# Swaps in a minibinder against a Novosphingobium AIG2-like protein

The target was a gamma-glutamylcyclotransferase AIG2-like domain-containing protein from Novosphingobium.

Target sequence: MGQPLRFFFYGTLLDGGDNPVAQEVHRLLEPGSPASVRGALHALPDAAGWFPALVAGEGEVFGRVYTARPQFTGADLARLDAYEDFDPVRPATSLYLRREVALTGGGAAQAYLFNQPLPPGSRPIRSGDFRSWLRETGLAPFTGLREA

Starting binder sequence: MKTKEEILYEEMIEAVKDVKDKDEFIKVAKELLKNGGDIVYPLMLFNKFGLSIEERREIKEVWEEKQKQ

Co-folded model of the target and the binder:
């Protein structure tokens, strides 16, 4: 019996939002708890809304840690990786990489780290808290899927 | 004064703002990469156009081939 996967989410994959990809994956995760990691956070603009980039840095980035339920499968992991554009066959051209990260309160979880140069229009989130940044700015987050 | 990277990013956003068809997006993204665009520009739009893993790899191969030059 292996240990279940744990995920640290800090942006559009947090529970309780309007992102349908996040809503679907949270059906396969236990309720989360507050957590943080070392790093720096930026907001990235996209035509479908803003989304966050966790990069290396000396700050603190706040989010939540979730444990996968027993029904979470490798296919569910692959769908989550595809949403973040993590391709384990082609990591250098992935938008995000999934890596194990240390949580500041102890323990570890899988997190999606931004894997490209920050594009023009990226804005630092000095608080390290993506949802607070959205509230303060009034900007819309990325919603996960293009409408047909 | 805008950098070359900023100009290319703005050109891609402008080129795709009216694109509704993922096949057209794939063509535009490949042309952008052939013309010196960075992979991050199309990567940020893959979910918007609902690209499959194979369609994403098709675009990524154009960029990877340029890196071998």
């Amino acid at each position: 019996m292996g240990q279940p996967l744990r995920f640290f989410f800090y942006g559009t994959l947090l529970d309780g939002g309007d992102n349908p990809v996040a809503q679907e994956v949270h059906r396969l995760l236990e309720p989360g708890s507050p957590a943080s990691v070392r790093g720096a956070l930026h907001a990235l603009p996209d035509a479908a809304g803003w989304f966050p980039a966790l990069v290396a840095g000396e700050g603190e980035v706040f989010g939540r840690v979730y444990t996968a339920r027993p029904q979470f499968t490798g296919a569910d992991l692959a769908r989550l990786d595809a949403y973040e554009d993590f391709d384990p066959v082609r990591p250098a051209t992935s938008l995000y990489l999934r890596r194990e990260v240390a949580l500041t309160g102890g323990g570890a979880a899988q997190a999606y780290l931004f894997n490209q140069p920050l594009p023009p229009g990226s804005r630092p989130i000095r608080s390290g808290d993506f949802r607070s940044w959205l509230r303060e700015t009034g900007l819309a987050p990325f919603t996960g899927l293009r409408e047909a | 004064m805008k950098t070359k990277e900023e100009i290319l990013y703005e050109e891609m956003i402008e080129a795709v703002k009216d694109v509704k068809d993922k096949d057209e997006f794939i063509k535009v993204a490949k042309e952008l990469l052939k013309n010196g665009g960075d992979i991050v520009y199309p990567l940020m739009l893959f979910n918007k156009f609902g690209l499959s893993i194979e369609e994403r790899r098709e675009i990524k191969e154009v960029w990877e081939e340029k890196q071998k030059q």

All structures, and all verdicts on whether a swap helped, hurt or preserved binding, were computed rather than measured.

## Helix 4 and the target loop around Arg90

Applied to the starting design, p.Arg57Asn was predicted to favor binding. The binder's Arg57, on helix 4, had formed a salt bridge with target Asp87 while lying against target Arg90, another positive charge. Asn57 gave up the bridge but stayed against Arg90 and hydrogen-bonded to it. In this setting, relief from charge repulsion may have outweighed the lost ion pair. The variant became the baseline, the best design so far and the one on which the next trial was built.

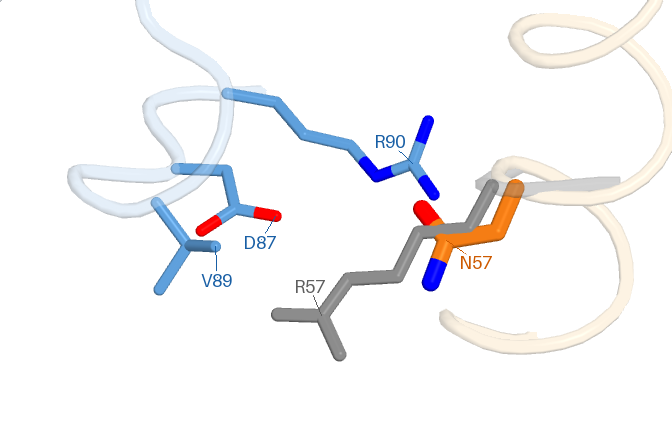
The p.Arg57Asn swap, with the old side chain in gray, the new one in orange, and target Asp87, Val89 and Arg90 in blue. In every panel, a dashed line is a polar contact in that particular model; a bond that most other predictions lack is treated as absent in the text.

The p.Phe49Lys + p.Glu64Lys variant was predicted to bind less tightly than the baseline and was dropped. Binder Phe49 had only grazed target Arg146, whereas binder Glu64 had paired with target Arg90 and rested on Thr93. Neither lysine found a lasting partner. The binder's Asn57 and Glu61 also lost their polar links to Arg90, and its Asn47 left target Phe142. Reversing a charge beside Arg90 is a plausible cause, although neither swap was tested alone.

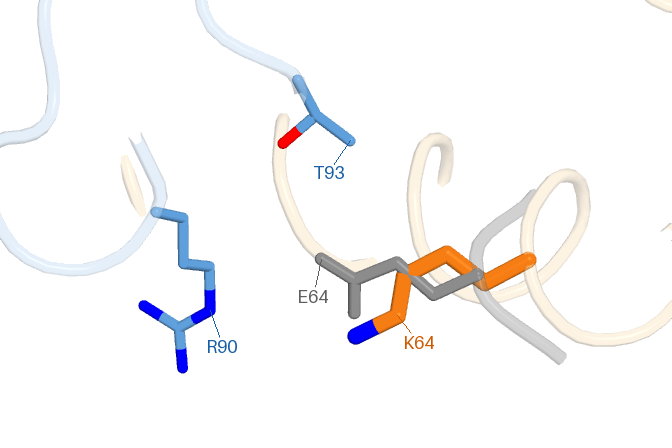
The p.Glu64Lys swap beside target Arg90 and Thr93.

## Helix 3 and the surrounding binder surface

With p.Val40Leu + p.Arg56Glu in place, the modelled binder engaged the target far worse than the baseline did, and both swaps were discarded. No reliable pose emerged, so only the old contacts offer clues. Binder Val40, on helix 3, had sat against target Gln116. Binder Arg56, on helix 4, had hydrogen-bonded to the backbone of target Ala82 and formed a salt bridge with Asp85. Glutamate would be expected to do neither and to repel Asp85, but the larger leucine could also have contributed.

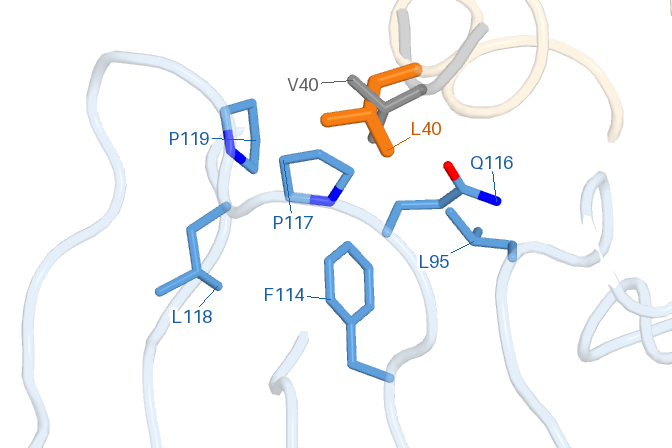
The p.Val40Leu swap, with the variant laid onto the earlier design's pose, near target Leu95, Phe114, Gln116 and Pro119.

The computed outcome of p.Lys22Arg + p.Asp38Pro was a more stable complex, and both swaps joined the baseline. The contacts do not explain this. Binder position 22, on helix 2, had no persistent target contact before or after, and proline at loop position 38 lost the aspartate's faint touch on target Gln116 and Pro117. An effect on the binder's own shape or charge is possible.

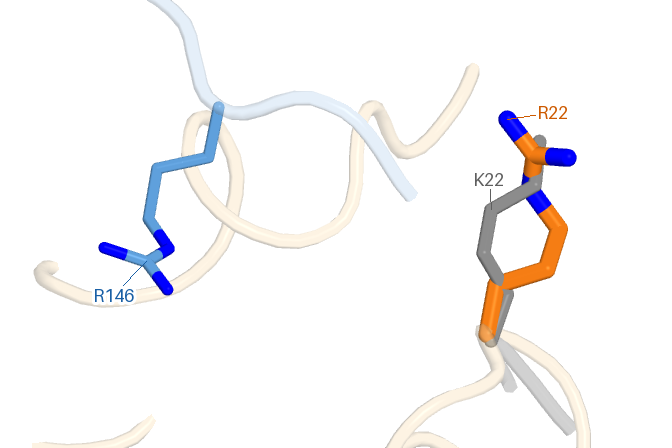
The p.Lys22Arg swap, shown with target Arg146.

Following p.Asn57Arg + p.Lys60Arg, the complex was predicted to be less stable, so the baseline stood. Binder Arg57 regained the bridge to target Asp87 and touched Val89, but again brought its charge near Arg90. Binder Lys60 had bridged to target Asp85, rested on Thr93 and hydrogen-bonded to the Thr93 backbone. Arg60 kept all of that, adding a further hydrogen bond to Thr93 and contact with Arg90, while binder Asn47 lost target Phe142. Extra contacts did not make a better design, perhaps because both new arginines crowded the target's own.

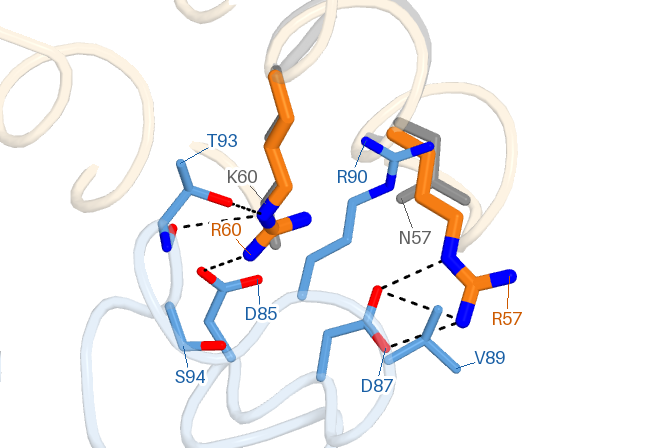
The p.Asn57Arg + p.Lys60Arg swaps among target Asp85, Asp87, Val89, Arg90 and Thr93.

Applied to the baseline, p.Tyr9Phe + p.Asn57His was roughly binding-neutral in the prediction and was not kept. On binder helix 1, Tyr9 had lain against target Pro120, and Phe9 reached Pro119 as well. Binder His57 stayed against target Arg90 and added a hydrogen bond to Asp87. Aromatic rings often sit well on prolines, so the tyrosine hydroxyl may be dispensable, though opposing effects of the two swaps could have cancelled.

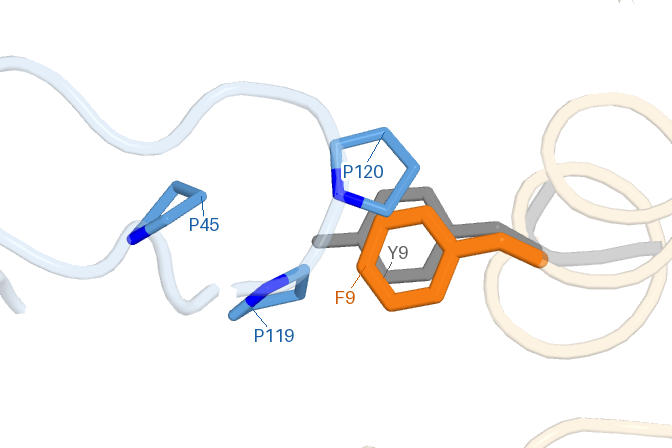
The p.Tyr9Phe swap near target Pro45, Pro119 and Pro120.

The p.Ile39Leu + p.Pro42Ile variant was predicted to bind more tightly than the baseline and replaced it. Binder Ile39 had just brushed target Gln116, whereas Leu39 settled against target Thr93. Binder position 42 made no sustained target contact in either form. Both positions lie in helix 3, and leucine generally suits a helix better than isoleucine, while proline lacks a backbone hydrogen-bond donor. Better packing, a more regular helix or both could account for the gain.

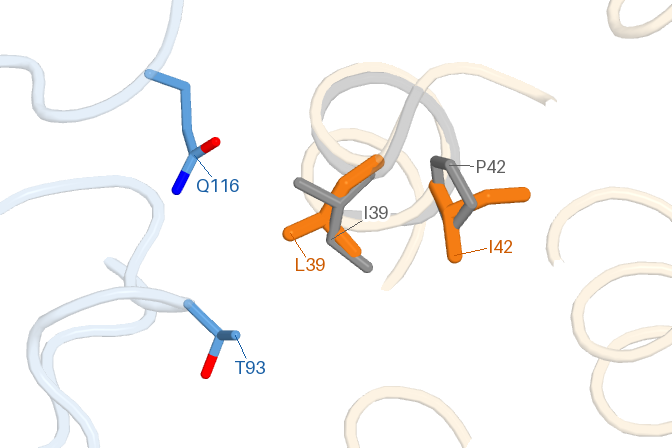
The p.Ile39Leu + p.Pro42Ile swaps with target Thr93 and Gln116.

## The contacts at target Asp85 and Pro120

With p.Phe46Ile + p.Lys60Val in place, predicted engagement of the target was far worse than for the baseline, and the pair was rejected. Binder Phe46, on helix 3, had leaned on target Asp85, which Ile46 hardly reached. Binder Val60 still touched target Thr93 but could supply neither lysine's salt bridge to Asp85 nor its backbone hydrogen bond. Binder Arg56 moved its hydrogen bond from the backbone of target Ala82 to that of Thr93, and binder Met44 left target Pro119. Both swaps withdrew contact from Asp85, which may explain the size of the loss.

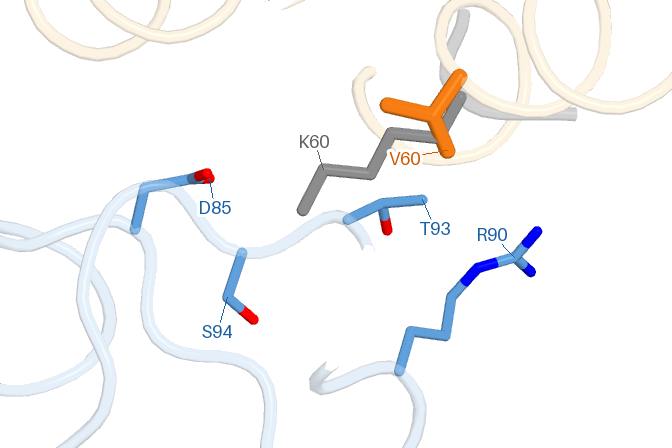
The p.Lys60Val swap facing target Asp85, Arg90, Thr93 and Ser94.

The modelled outcome of p.Glu5Arg + p.Phe46Tyr was a destabilized complex, and neither swap was retained. Binder Glu5, on helix 1, had rested on target Pro120, while Arg5 only skimmed Pro117. Binder Tyr46 preserved the contact with target Asp85. The lost proline contact is the visible difference, but a cost from bringing a hydroxyl into the interface cannot be excluded.

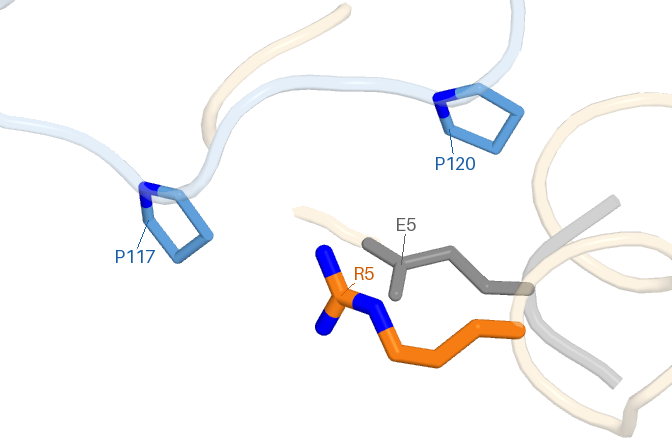
The p.Glu5Arg swap near target Pro117 and Pro120.

Following p.Tyr9Glu + p.Phe46Ile, the computed complex was far less stable, leaving the baseline unchanged. Binder Glu9 kept only a trace of tyrosine's contact with target Pro120, Ile46 again fell almost out of reach of target Asp85, and Met44 lost target Pro119. New links, from the binder's Lys17 backbone to target Arg146 and from its Lys48 to target Asp46, did not compensate. Both trials containing Ile46 went badly, which suggests that the ring matters, although each carried another suspect swap.

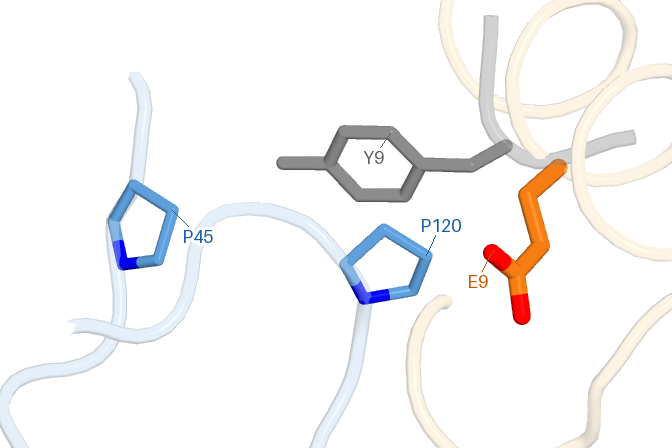
The p.Tyr9Glu swap with target Pro45 and Pro120.

## Helix 4 along the target loop from Asp85 to Thr93

Applied to the baseline, p.Pro38Ser + p.Asn57Arg favored binding in the prediction, and both swaps were carried forward. Binder Ser38, like the proline, had no regular partner on the target. Binder Arg57 traded asparagine's hydrogen bond to target Arg90 for the Asp87 salt bridge and contact with Val89, despite the nearby positive charge. Binder Ile53 also came to rest on Asp87.

This reversed the first trial's swap, so position 57 has no simple rule. Its preference may depend on the rest of the binder, or Ser38 may have supplied the gain indirectly.

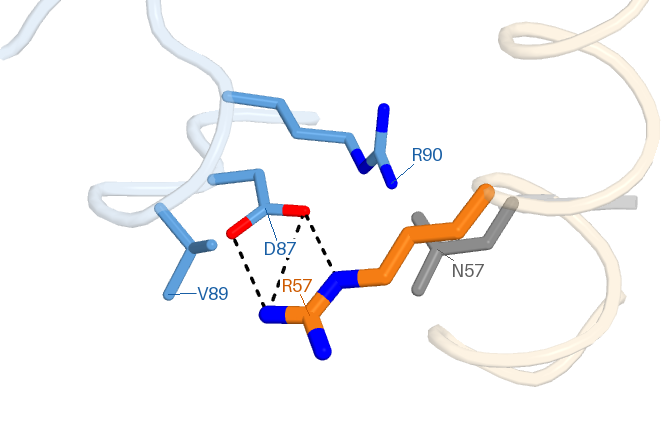
The p.Asn57Arg swap beside target Asp87, Val89 and Arg90.

The p.Lys60Ser variant was predicted to bind far less tightly than the baseline and was set aside. Binder Ser60 still touched target Thr93, but the salt bridge to Asp85 and the hydrogen bond to the Thr93 backbone were gone. Farther away, binder Glu5 and Met44 lost target Pro120 and Pro119, respectively. This lone swap isolated the importance of Lys60, whose long reach and charged tip probably help seat the whole binder.

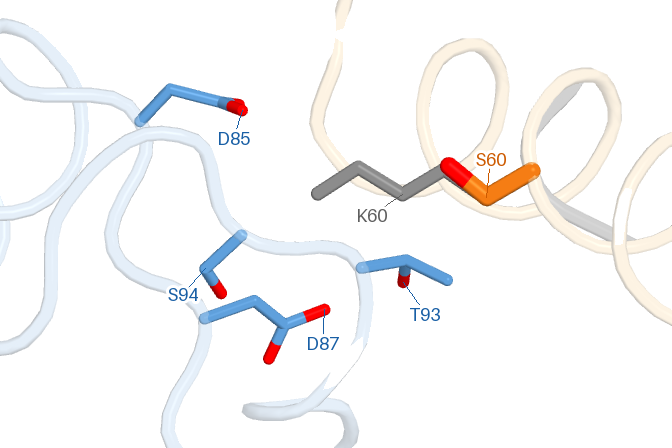
The p.Lys60Ser swap with target Asp85, Asp87, Thr93 and Ser94.

## Helix 3 against target Leu95 and Gln116

With p.Leu43Ile + p.Trp63Tyr in place, the target was predicted to be engaged less well than by the baseline, which was kept. Binder Leu43 had lain against target Leu95 and Gln116. Ile43 held on to Leu95 but exchanged Gln116 for Asp85, while binder Phe46 lost its own Asp85 contact. On binder helix 4, Tyr63 met target Thr93 as tryptophan had. Branching closer to the backbone at position 43 may have disturbed the packing, though the smaller ring at 63 could share the blame.

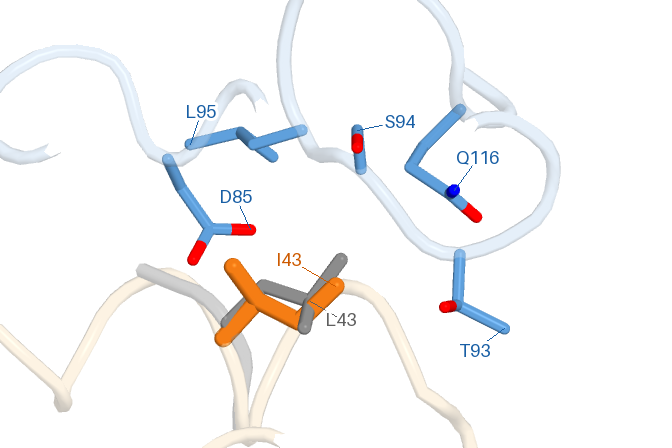
The p.Leu43Ile swap among target Asp85, Thr93, Leu95 and Gln116.

The predicted outcome of p.Leu39Ala + p.Leu43Met was a greatly destabilized complex, so both leucines stayed. Binder Ala39 no longer reached target Thr93, whereas binder Met43 maintained the contacts with target Leu95 and Gln116. That points toward lost bulk at position 39, but methionine's greater flexibility may also have carried a cost.

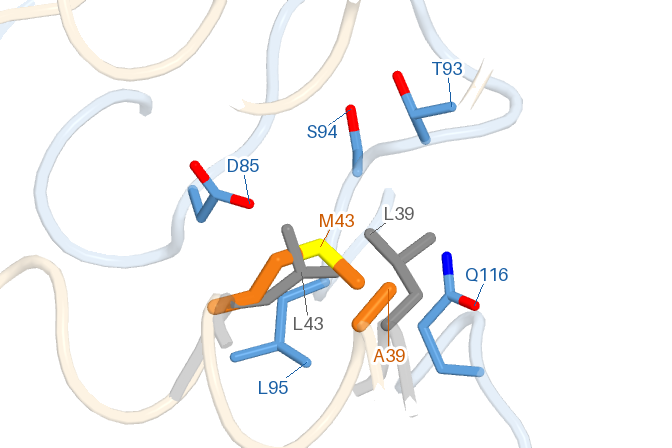
The p.Leu39Ala + p.Leu43Met swaps with target Asp85, Thr93, Leu95 and Gln116.

Following p.Val40Leu alone, the modelled complex was less stable, and valine was retained. Binder Val40 had fitted against target Gln116 and Pro119. Leu40 kept both and reached Phe114, but binder Met44 lost target Leu95 and Pro119 and met Asp46 instead. The larger side chain apparently gained its contact at a neighbor's expense. The loss was smaller than with p.Val40Leu + p.Arg56Glu, suggesting that Glu56 had done additional harm, although the baselines differed.

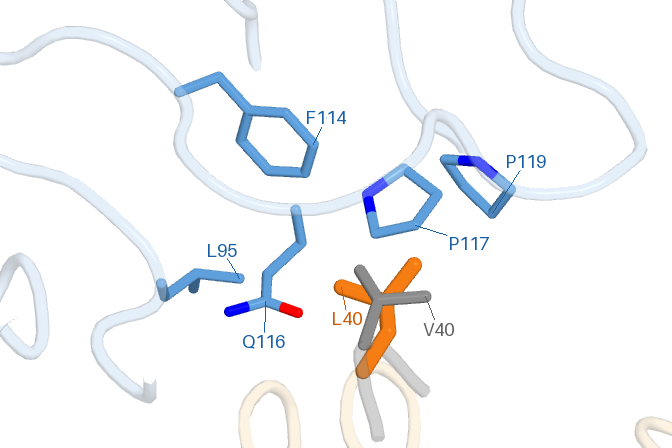
The p.Val40Leu swap near target Leu95, Phe114, Gln116, Pro117 and Pro119.

## Binder position 60 and its helix 4 neighbors

Applied to the baseline, p.Arg57Asn + p.Lys60Tyr was computed to disfavor binding strongly and was not adopted. The binder took up a different pose, in which its Asn57 had no lasting contact and its Tyr60 lay on target Pro119 and Pro120. The salt bridges from these positions to target Asp87 and Asp85 were gone. Removing them together may have released helix 4 from its usual site.

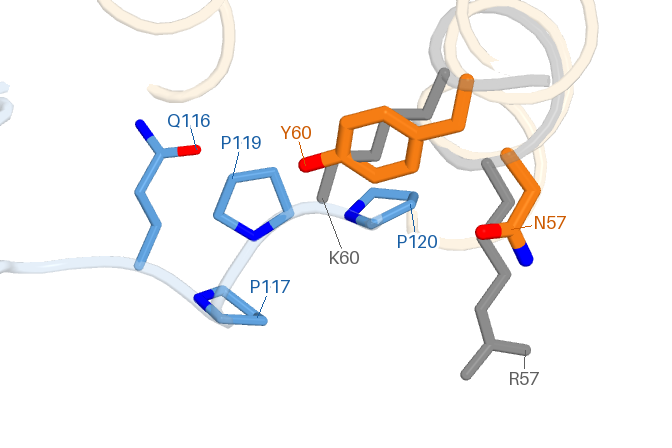
The p.Arg57Asn + p.Lys60Tyr swaps, with the old binder laid onto the new pose, near target Gln116, Pro117, Pro119 and Pro120.

The p.Lys60Arg + p.Glu64Phe variant was predicted to bind far less tightly than the baseline and was discarded. Binder Arg60 preserved lysine's links to target Asp85 and Thr93 and added a hydrogen bond to the latter. Binder Phe64 lay against target Arg90 and Thr93 but could not replace glutamate's salt bridge. Binder Ile53 also left target Asp87, and binder Arg57 moved off Arg90. Losing a countercharge for Arg90 is a likely contributor, though Arg60 had also appeared in an earlier unfavorable pair.

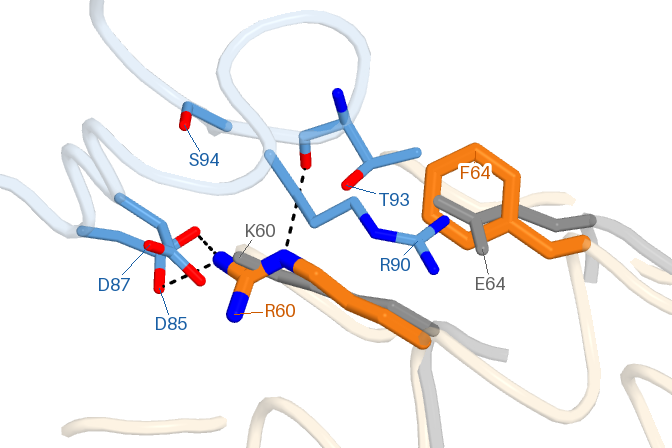
The p.Lys60Arg + p.Glu64Phe swaps with target Asp85, Asp87, Arg90 and Thr93.

## The whole interface

The best design overall came from the p.Pro38Ser + p.Asn57Arg trial. Relative to the start it carried p.Lys22Arg + p.Asp38Ser + p.Ile39Leu + p.Pro42Ile, with position 57 back at arginine. It was predicted to bind far better than the starting design, and its interface was modelled with confidence.

Final binder sequence: MKTKEEILYEEMIEAVKDVKDRDEFIKVAKELLKNGGSLVYILMLFNKFGLSIEERREIKEVWEEKQKQ

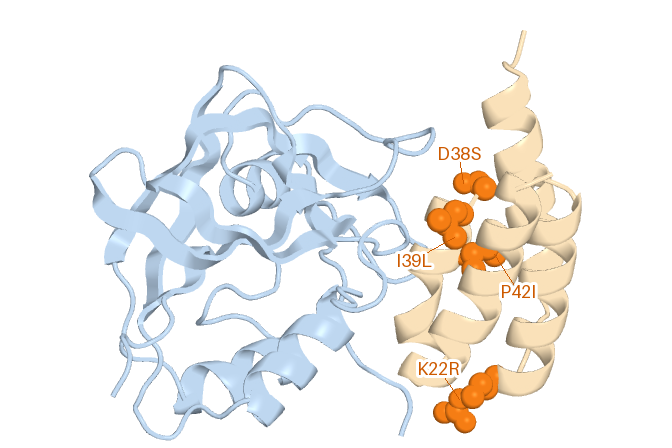
The whole final complex, with the target in pale blue, the binder in pale orange, and side chains that differ from the start as orange spheres.

The predictions favor a binder whose helix 4 complements the mixed charges of the target loop. The clearest requirement is binder Lys60, which reaches target Asp85 and the Thr93 backbone. Serine alone was very costly there, and every variant carrying valine, tyrosine or arginine also fared worse. Paired swaps support keeping binder Arg56 positive for target Asp85 and binder Glu64 negative for target Arg90. Binder position 57 is more forgiving, accommodating arginine, asparagine or histidine depending on context.

On binder helix 3, the predictions favor closely fitted hydrophobic side chains: Leu39 on target Thr93, Val40 on target Gln116 and Pro119, Leu43 on target Leu95 and Gln116, and Phe46 against target Asp85. Of these, only position 40 was tested alone. Binder Met44 was never swapped, but several poorer variants lost its contact with target Pro119. On helix 1, an aromatic residue at binder position 9 appears to suit target Pro120.

The swaps to avoid, by these predictions, are those that replace Lys60, remove or reverse the charges at binder positions 56 and 64, shrink the side chains at 9, 39 and 46, or add bulk at 40.